# Reading the interface between a minibinder and bacteriohemerythrin

The starting design is a 72-residue helical minibinder that lays its first and third helices across bacteriohemerythrin, a bacterial oxygen-binding protein. The structures and binding effects described here are all computed, with no measurement behind them.

Target sequence: MALIAWRKAFEIGIEAVDHEHRELIELINQLHERLGEGATRETVAEFLGEIHAGISAHFALEERVMRELEYDEYADHKEDHETLLDDIRDIMDAFEEGSYADFEADLGAQLETWFSGHFRTKDARLHTFLHDRGM

Starting binder: QESFRERFGSEASIERLAAELRRVRPLFREVLRGGPGSEEAREALAAFAENNDDEDVRDLARFVLRFLERRR

The two are predicted to dock like this:
């Protein structure tokens, strides 16, 4: 069972953005499965690196859309993006130093909590903004 | 009345950005893995950061390079 199931509410309505969004969710679900299977520290670090890069790319696309549409909550949304990227970096640093090994079972849950919160609040607001303007 | 597509401009612009951003990710992965190709991948990331025509692509490449620097 996937840690994060794709939902229609996650769609922004722009194919390139939604594609990156789906890819990101798949990476998170794959990491969750590998943690349940006892993945090595190196494997987890590689997945986190890919997740970090995928998140960065997805956020760049969303931010381009928000800037082009003059989205009224752009600054707040971007700040949430920057916070997640910083949090992911901190997790990756902890894994490299060996500090996070005690919380491997919780890593997937932490990622799910952040992404579900972001999707349900910030991205849902953006989706509504686009819908109200004919998307 | 204008549609979103008319106001937003061309979706081709977003698609081009997405395609370029997807080129950064394999390079980042190569640097993280280390090994024979990692030096070339880091040089390619630096070229994206310095020379890519799209500011958002340059910003992503700079961001991932900053990330790689902080992993020391």
């Amino acid at each position: 069972m996937a840690l994060i199931a794709w939902r229609k509410a996650f769609e922004i309505g722009i194919e390139a953005v939604d594609h990156e969004h789906r890819e990101l969710i798949e990476l998170i679900n794959q990491l969750h499965e590998r943690l349940g299977e006892g993945a090595t520290r190196e494997t987890v670090a590689e997945f986190l690196g890919e997740i970090h890069a995928g998140i960065s790319a997805h956020f760049a696309l969303e931010e381009r859309v928000m800037r082009e549409l003059e989205y009224d909550e752009y600054a707040d949304h971007k700040e949430d993006h920057e916070t997640l990227l910083d949090d992911i970096r901190d997790i990756m640093d902890a894994f490299e130093e060996g500090s996070y090994a005690d919380f491997e079972a919780d890593l997937g849950a932490q990622l799910e909590t952040w992404f579900s919160g972001h999707f349900r609040t910030k991205d849902a607001r953006l989706h509504t903004f686009l819908h109200d303007r004919g998307m | 009345q204008e549609s979103f597509r008319e106001r937003f401009g061309s979706e081709a612009s977003i698609e081009r950005l997405a395609a370029e951003l997807r080129r950064v990710r394999p390079l980042f992965r190569e640097v993280l893995r280390g090994g024979p190709g990692s030096e070339e991948a880091r040089e390619a990331l630096a070229a994206f950061a310095e020379n890519n025509d799209d500011e958002d692509v340059r910003d992503l490449a700079r961001f991932v390079l900053r990330f790689l620097e902080r992993r020391r």

On binder helix 1, F4 and F8 cover target I14 and L69, while L17, A18 and L21 gather around target L61, and F28 lies over target G49 and A53. On helix 3, F63 and F67 meet target H52, with F67 also reaching M92. Salt bridges tie binder R22 and R25 to target E20, and binder D54 and D56 to target R64.

Each variant mutates the template, meaning the best binder so far, and is compared with it.

## Variant 1

L32→I changes a helix 1 residue resting on target G49, and R71→A removes a helix 3 salt bridge to target E96. The pair is classed as neutral for predicted affinity, so the template stays. I32 still covers G49, while A71 makes no lasting contact, suggesting that the bridge contributes little.

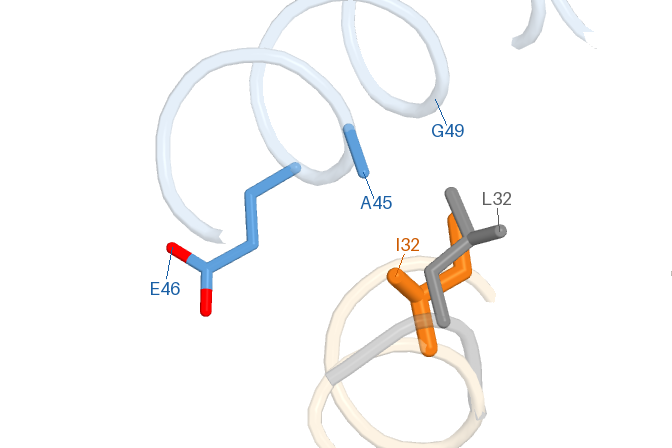
L32→I near target A45, E46 and G49, with the old side chain gray, the new one orange and target residues blue. Only one of the repeated predictions is pictured each time, with dashes for its possible hydrogen bonds; the description keeps to bonds found in a majority of the models.

## Variant 2

R22→Y and R25→D replace the arginines paired with target E20, the latter also lying on A53 and G54. D54→Q neutralizes a loop partner of target R64. When you put these in, predicted affinity falls, and the variant is dropped. The binder has no reliable placement to inspect, though removing these charge pairs and putting an acid near E20 are plausible causes.

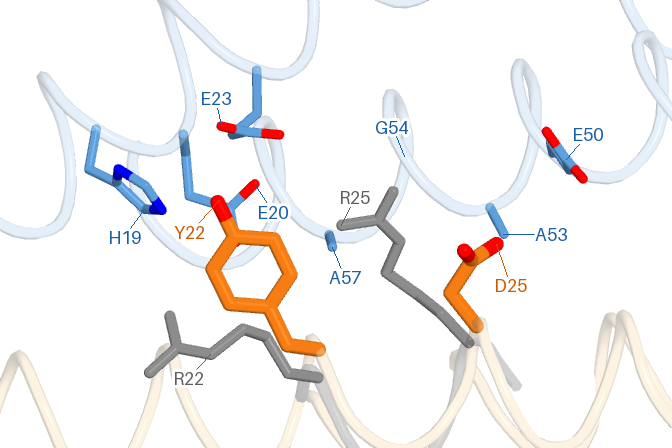
R25→D and R22→Y, with target H19, E20, A53 and G54.

## Variant 3

E11→L replaces a helix 1 glutamate that has no persistent partner. Predicted binding improves, and this becomes the template. L11 settles against M135, the target's last residue, whose nonpolar side chain probably suits leucine better than a carboxylate.

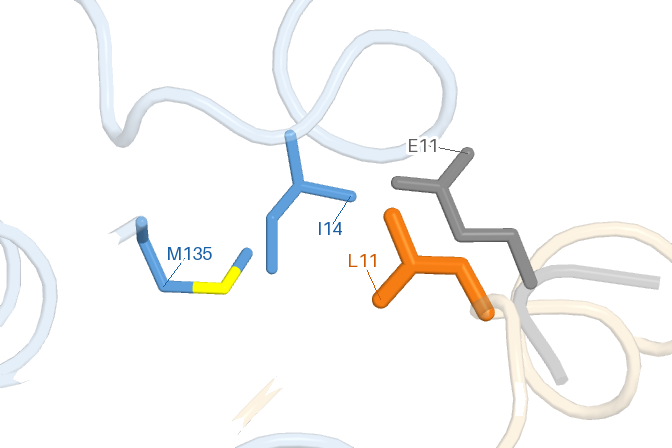
E11→L beside target I14 and M135.

## Variant 4

V31→A trims a residue without steady target contact. On helix 3, F63→W enlarges the ring against target H52, and F67→Y adds a hydroxyl to the ring over target G49 and M92. The computed effect on binding is strongly favorable, and all three carry forward. W63 spans H52 and M92, while Y67 keeps its packing and hydrogen-bonds to the backbone of target A45. Fuller aromatic coverage may explain the gain, but no mutation is isolated here.

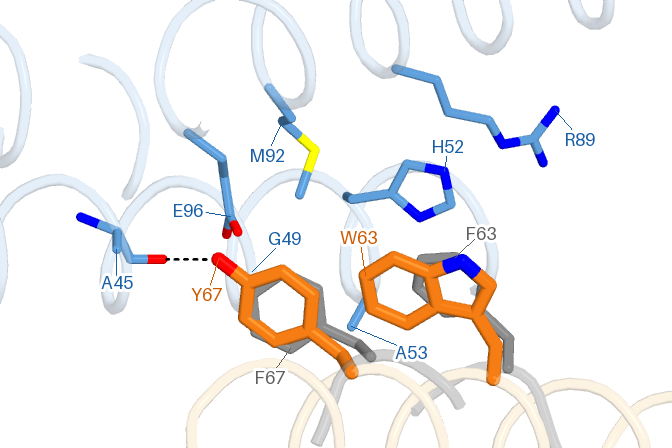
F67→Y and F63→W, with target A45, G49, H52 and M92.

## Variant 5

E2→L, near the N-terminus, and N51→D, in helix 2, alter residues with no regular target partner. Y67→F removes the hydroxyl bonded to target A45. This variant comes out neutral in predicted affinity and is set aside. Neither L2 nor D51 engages the target, and F67 still covers G49 and M92, hinting that the ring matters more than its hydroxyl.

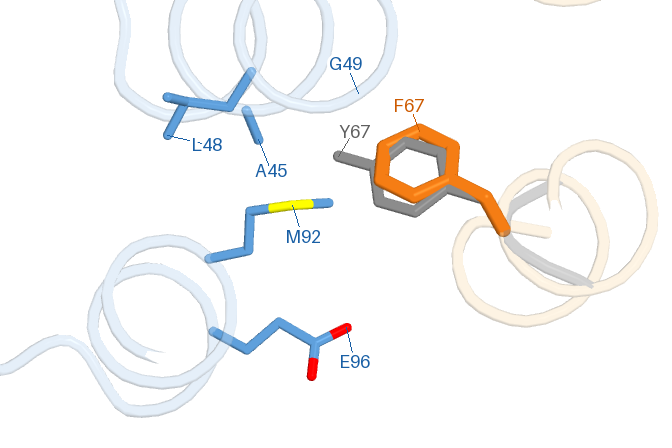
Y67→F among target A45, G49 and M92.

## Variant 6

E2→L again replaces the unengaged glutamate, now alongside S10→V, where serine only grazes target E68. With these in the binder, modelled affinity rises, giving a new template. L2 nestles against target L69, R133 and M135 and makes a backbone-to-backbone hydrogen bond with R133. V10 also meets L69, and binder L11 now touches target I14 and M135. A shared nonpolar cluster seems likely, since leucine at position 2 found no partner in variant 5.

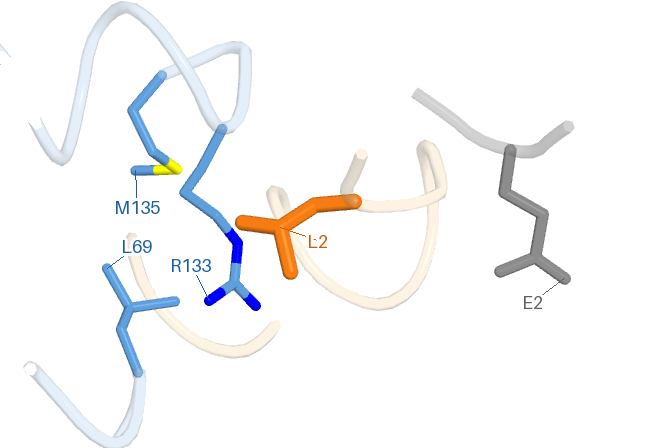
E2→L near target L69, R133 and M135, with the old binder superimposed on the new pose.

## Variant 7

I14→V shortens a helix 1 side chain lying on target R64 and V65. F8→E and P26→A change residues with no stable target contact in this template. Binding is predicted to improve, and all three are kept. V14 retains V65, and neighboring binder S13 gains a hydrogen bond to R64. E8 and A26 remain unengaged. Replacing proline may steady the helix, but the contacts cannot apportion the benefit.

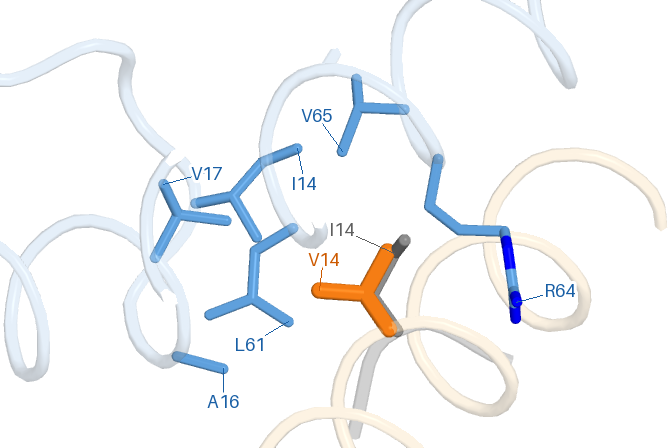
I14→V, with target L61, R64 and V65.

## Variant 8

L2→R and L11→E put charges where leucines touch target M135, along with L69 and R133 for L2 and I14 for L11. W63→F shrinks the ring on target H52 and M92. The predicted effect is unfavorable, and the template stands. R2 disengages, E11 merely brushes M135, and F63 keeps only H52. Nonpolar packing thins at both ends of the interface, and either loss could be responsible.

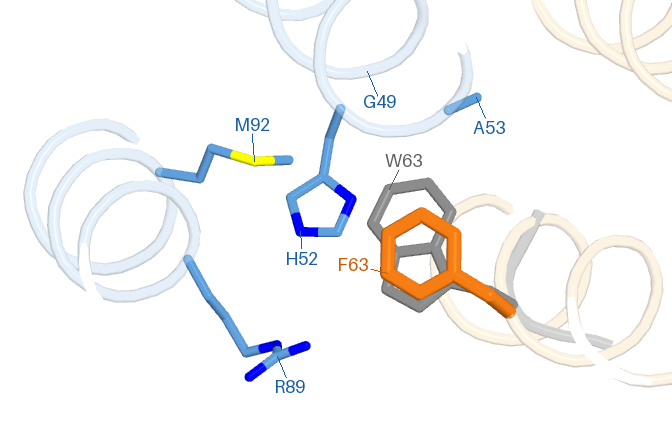
W63→F, with target H52, R89 and M92.

## Variant 9

Q1→A changes a residue skimming target D132 to G134. L17→W enlarges one against target L61 and R64, and R70→M removes a salt bridge to target D93. The combination is classed as lowering predicted affinity and is discarded. A1 remains marginal, M70 has no steady partner, and W17 keeps R64 but loses L61. Binder V10 and S13 also lose contacts, so the bulky indole may be displacing helix 1.

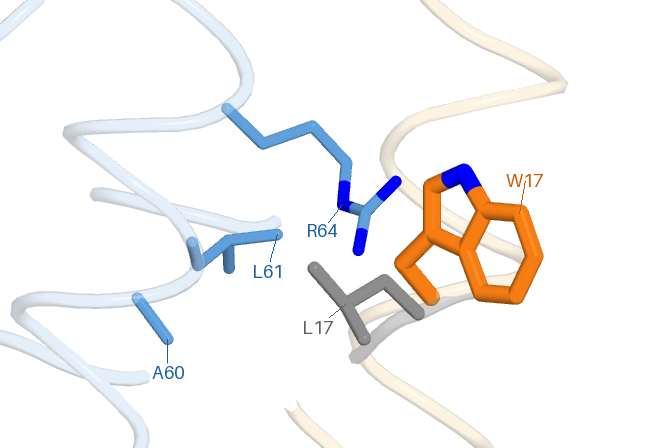
L17→W beside target A60, L61 and R64.

## Variant 10

E15→Q alters a residue just brushing target A16, D54→E lengthens a partner of target R64, and R70→E reverses the charge facing target D93. With all three in, computed affinity holds, leaving the template in place. Q15 stays peripheral, E54 preserves its salt bridge, and E70 loses its own. The D93 pairing therefore looks dispensable.

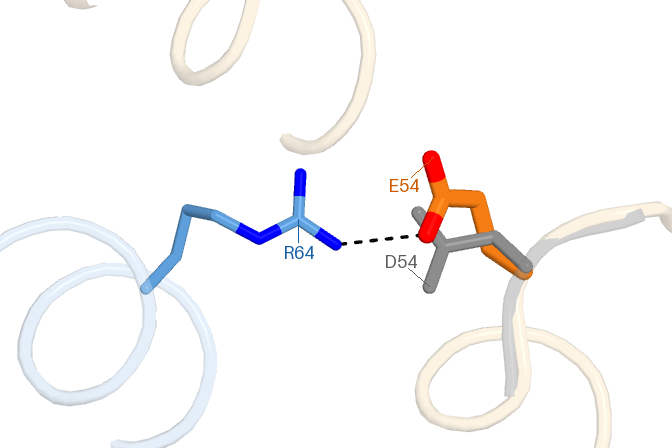
D54→E next to target R64.

## Variant 11

Y67→F now comes alone, changing the residue that covers target G49 and M92 and hydrogen-bonds to A45. Predicted binding is preserved, and the template keeps tyrosine. F67 retains the packing without the hydrogen bond, while binder R71 switches from target E96 to E46. The hydroxyl apparently adds little, perhaps because bonding to the backbone only replaces bonding to water.

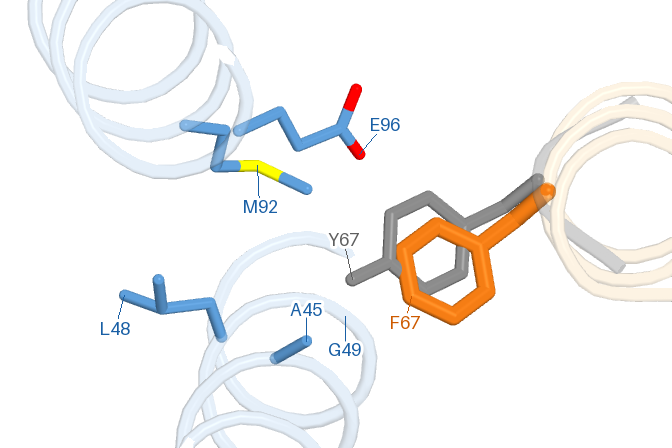
Y67→F, with target A45, L48, G49 and M92.

## Variant 12

L21→R puts a charge in the middle of helix 1, where leucine rests on target A57 and L61. Its modelled effect on binding is unfavorable, so leucine stays. R21 hydrogen-bonds to target S56 and the A57 backbone but gives up L61, and binder R22 and R25 both lose target E20. The new polar bonds seem poor compensation for that packing and those salt bridges.

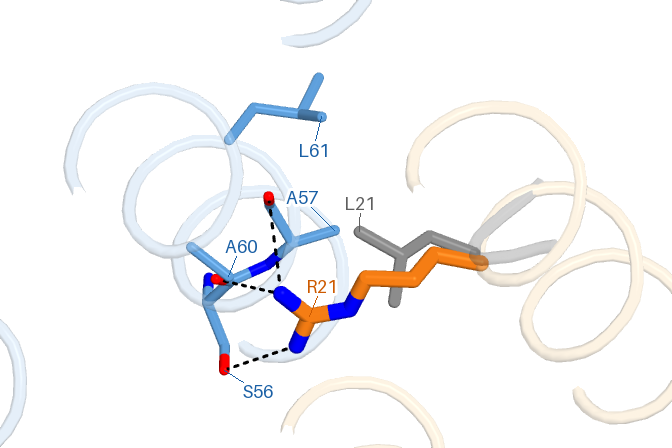
L21→R among target S56, A57, A60 and L61.

## Variant 13

L21→K replaces the same leucine on target A57 and L61. V64→I extends a residue that scarcely reaches target A53, and Y67→W swaps the ring that covers target G49 and M92 and bonds to A45. This set is predicted to reduce affinity and is not kept. I64 now meets A53, and W67 packs against A45, G49 and M92. K21 loses L61 and pairs with target E20, which R22 and R25 relinquish. The resemblance to variant 12 makes lysine the leading suspect.

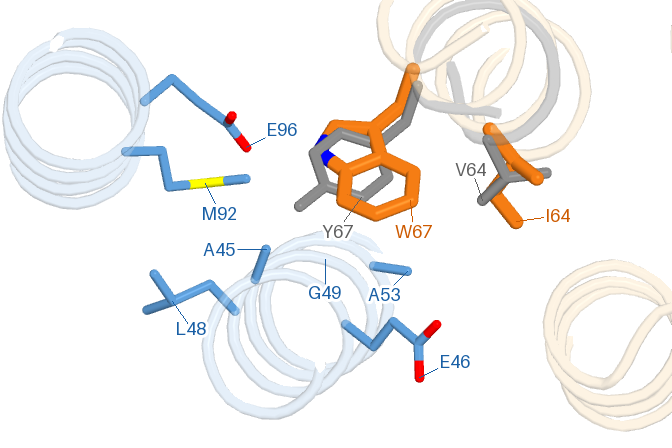
Y67→W and V64→I, with target A45, G49, A53 and M92.

## Variant 14

S13→L replaces a serine hydrogen-bonded to target R64 and E68. F28→I shrinks the side chain over target G49 and A53, and L60→V shortens another on A53. When you introduce them, expected affinity drops, and the template is retained. L13 touches both partners without hydrogen bonds, I28 loses G49, and V60 shifts to target S56. Glycine and alanine leave a shallow surface that shorter, branched side chains may cover poorly, though the lost hydrogen bonds could matter too.

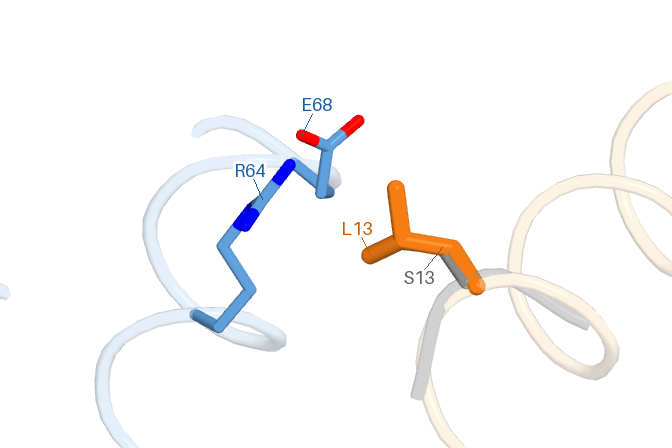
S13→L beside target R64 and E68.

## Variant 15

Q1→R and G9→D alter residues that graze the target's C-terminal segment and E68, respectively. V14→P puts proline into helix 1 against target V65. Predicted binding is impaired, and none is adopted. R1 stays marginal, D9 has no lasting contact, and P14 touches target R64, V65 and E68. Binder L2 loses packing on L69 and R133, and S13 loses E68, consistent with proline distorting this end of the helix.

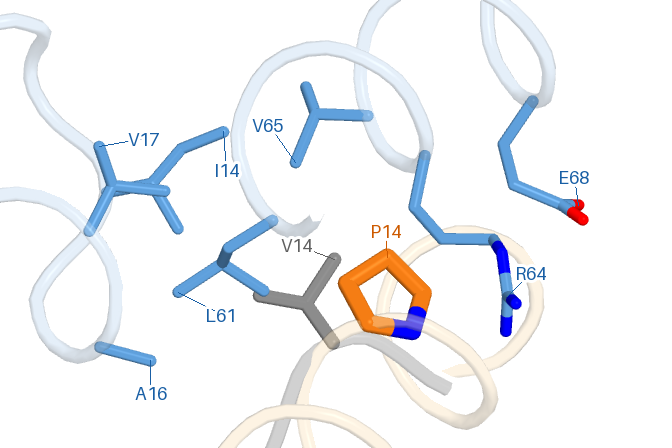
V14→P, with target R64, V65 and E68.

## Variant 16

A18→K lengthens a small helix 1 residue on target L61. The computed effect is essentially nil, so alanine stays. K18 keeps L61, reaches target E20, and hydrogen-bonds to H19 and the A16 backbone, while binder L11 loses target I14. The extra contacts may be offset by the cost of immobilizing a flexible lysine.

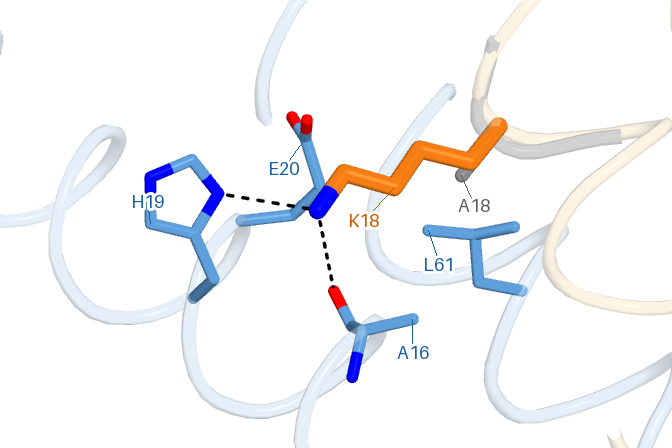
A18→K among target A16, H19, E20 and L61.

## Variant 17

R72→Q changes the binder's last residue, which has no consistent target contact. It is classed as neutral for predicted affinity, and the template is unchanged. Q72 is equally unengaged, so the charge here probably matters little.

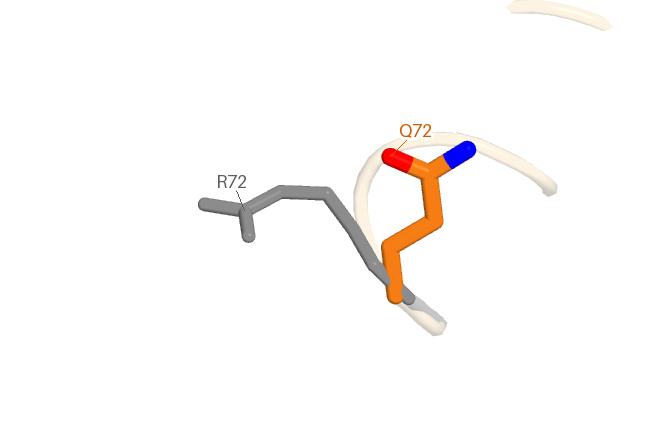
R72→Q, with no target residue near enough to draw.

## Variant 18

L2→I and L17→I rebranch the leucines at target L69, R133 and M135 and at target L61 and R64, respectively. E15→K reverses a charge on the fringe of target A16. With these in place, predicted affinity holds, and the template remains. Both isoleucines reproduce the leucine contacts and K15 stays peripheral, suggesting that nonpolar side chains of similar size will serve.

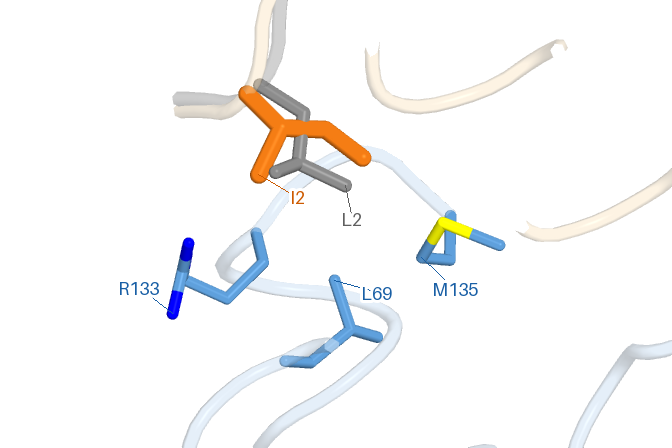
L2→I against target L69, R133 and M135.

## Variant 19

L2→V shortens the residue on target L69, R133 and M135. D56→E lengthens an acid that touches target A60 and pairs with R64 and R67, and R70→Q removes the bridge to target D93. Modelled binding is preserved, and the template is not replaced. V2 loses L69 but keeps M135 and the R133 backbone bond, E56 maintains its contacts, and Q70 disengages. The essential packing and charge pairing appear to survive.

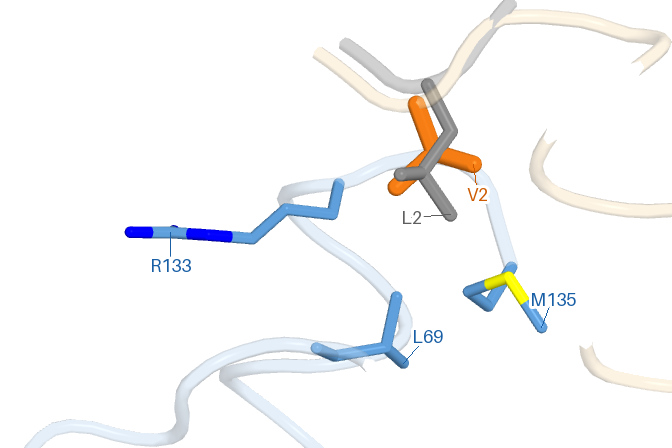
L2→V near target L69, R133 and M135.

## What this target wants from a binder

The best design is variant 7, which carries E2→L, F8→E, S10→V, E11→L, I14→V, P26→A, V31→A, F63→W and F67→Y. Its interface is confidently modelled, and it is predicted to bind far better than the starting design.

Final binder: QLSFREREGVLASVERLAAELRRVRALFREALRGGPGSEEAREALAAFAENNDDEDVRDLARWVLRYLERRR

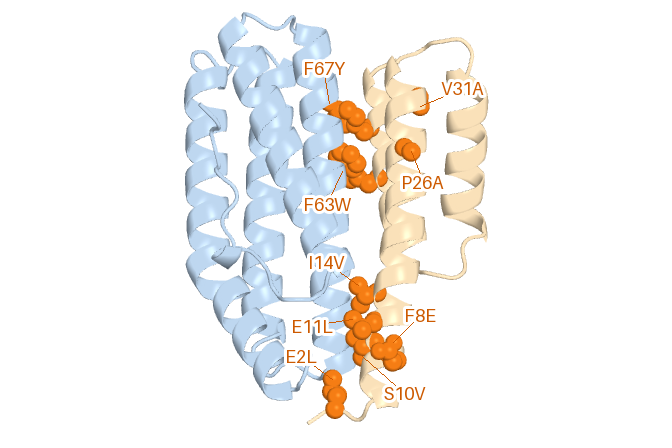
The whole final complex, with the target pale blue, the binder pale orange and side chains that differ from the start as orange spheres.

The predictions favor nonpolar coverage at both ends of the interface. Aliphatic residues at binder positions 2, 10 and 11 suit the patch around target I14, L69 and M135. Aromatic rings at binder 28, 63 and 67 suit the surface around target G49, H52, A53 and M92. The best design has tryptophan at 63, while tyrosine and phenylalanine serve about equally at 67.

In the middle, the models favor leucine at binder 21 and leucine or isoleucine at 17, both against target L61. Around them, they favor keeping arginines at 22 and 25 for target E20, acids at 54 and 56 for target R64, and serine at 13 for target R64 and E68, although these polar positions change only in combinations. The salt bridges from binder 70 and 71 look optional.

The clearest thing to avoid is a long, positively charged side chain at binder 21. Proline at 14, tryptophan at 17, charges at 2 and 11, and smaller residues at 28 and 60 also appear in variants with weaker predicted binding, though with shared blame. Added hydrogen bonds are not enough for a predicted gain, particularly when they displace nonpolar packing.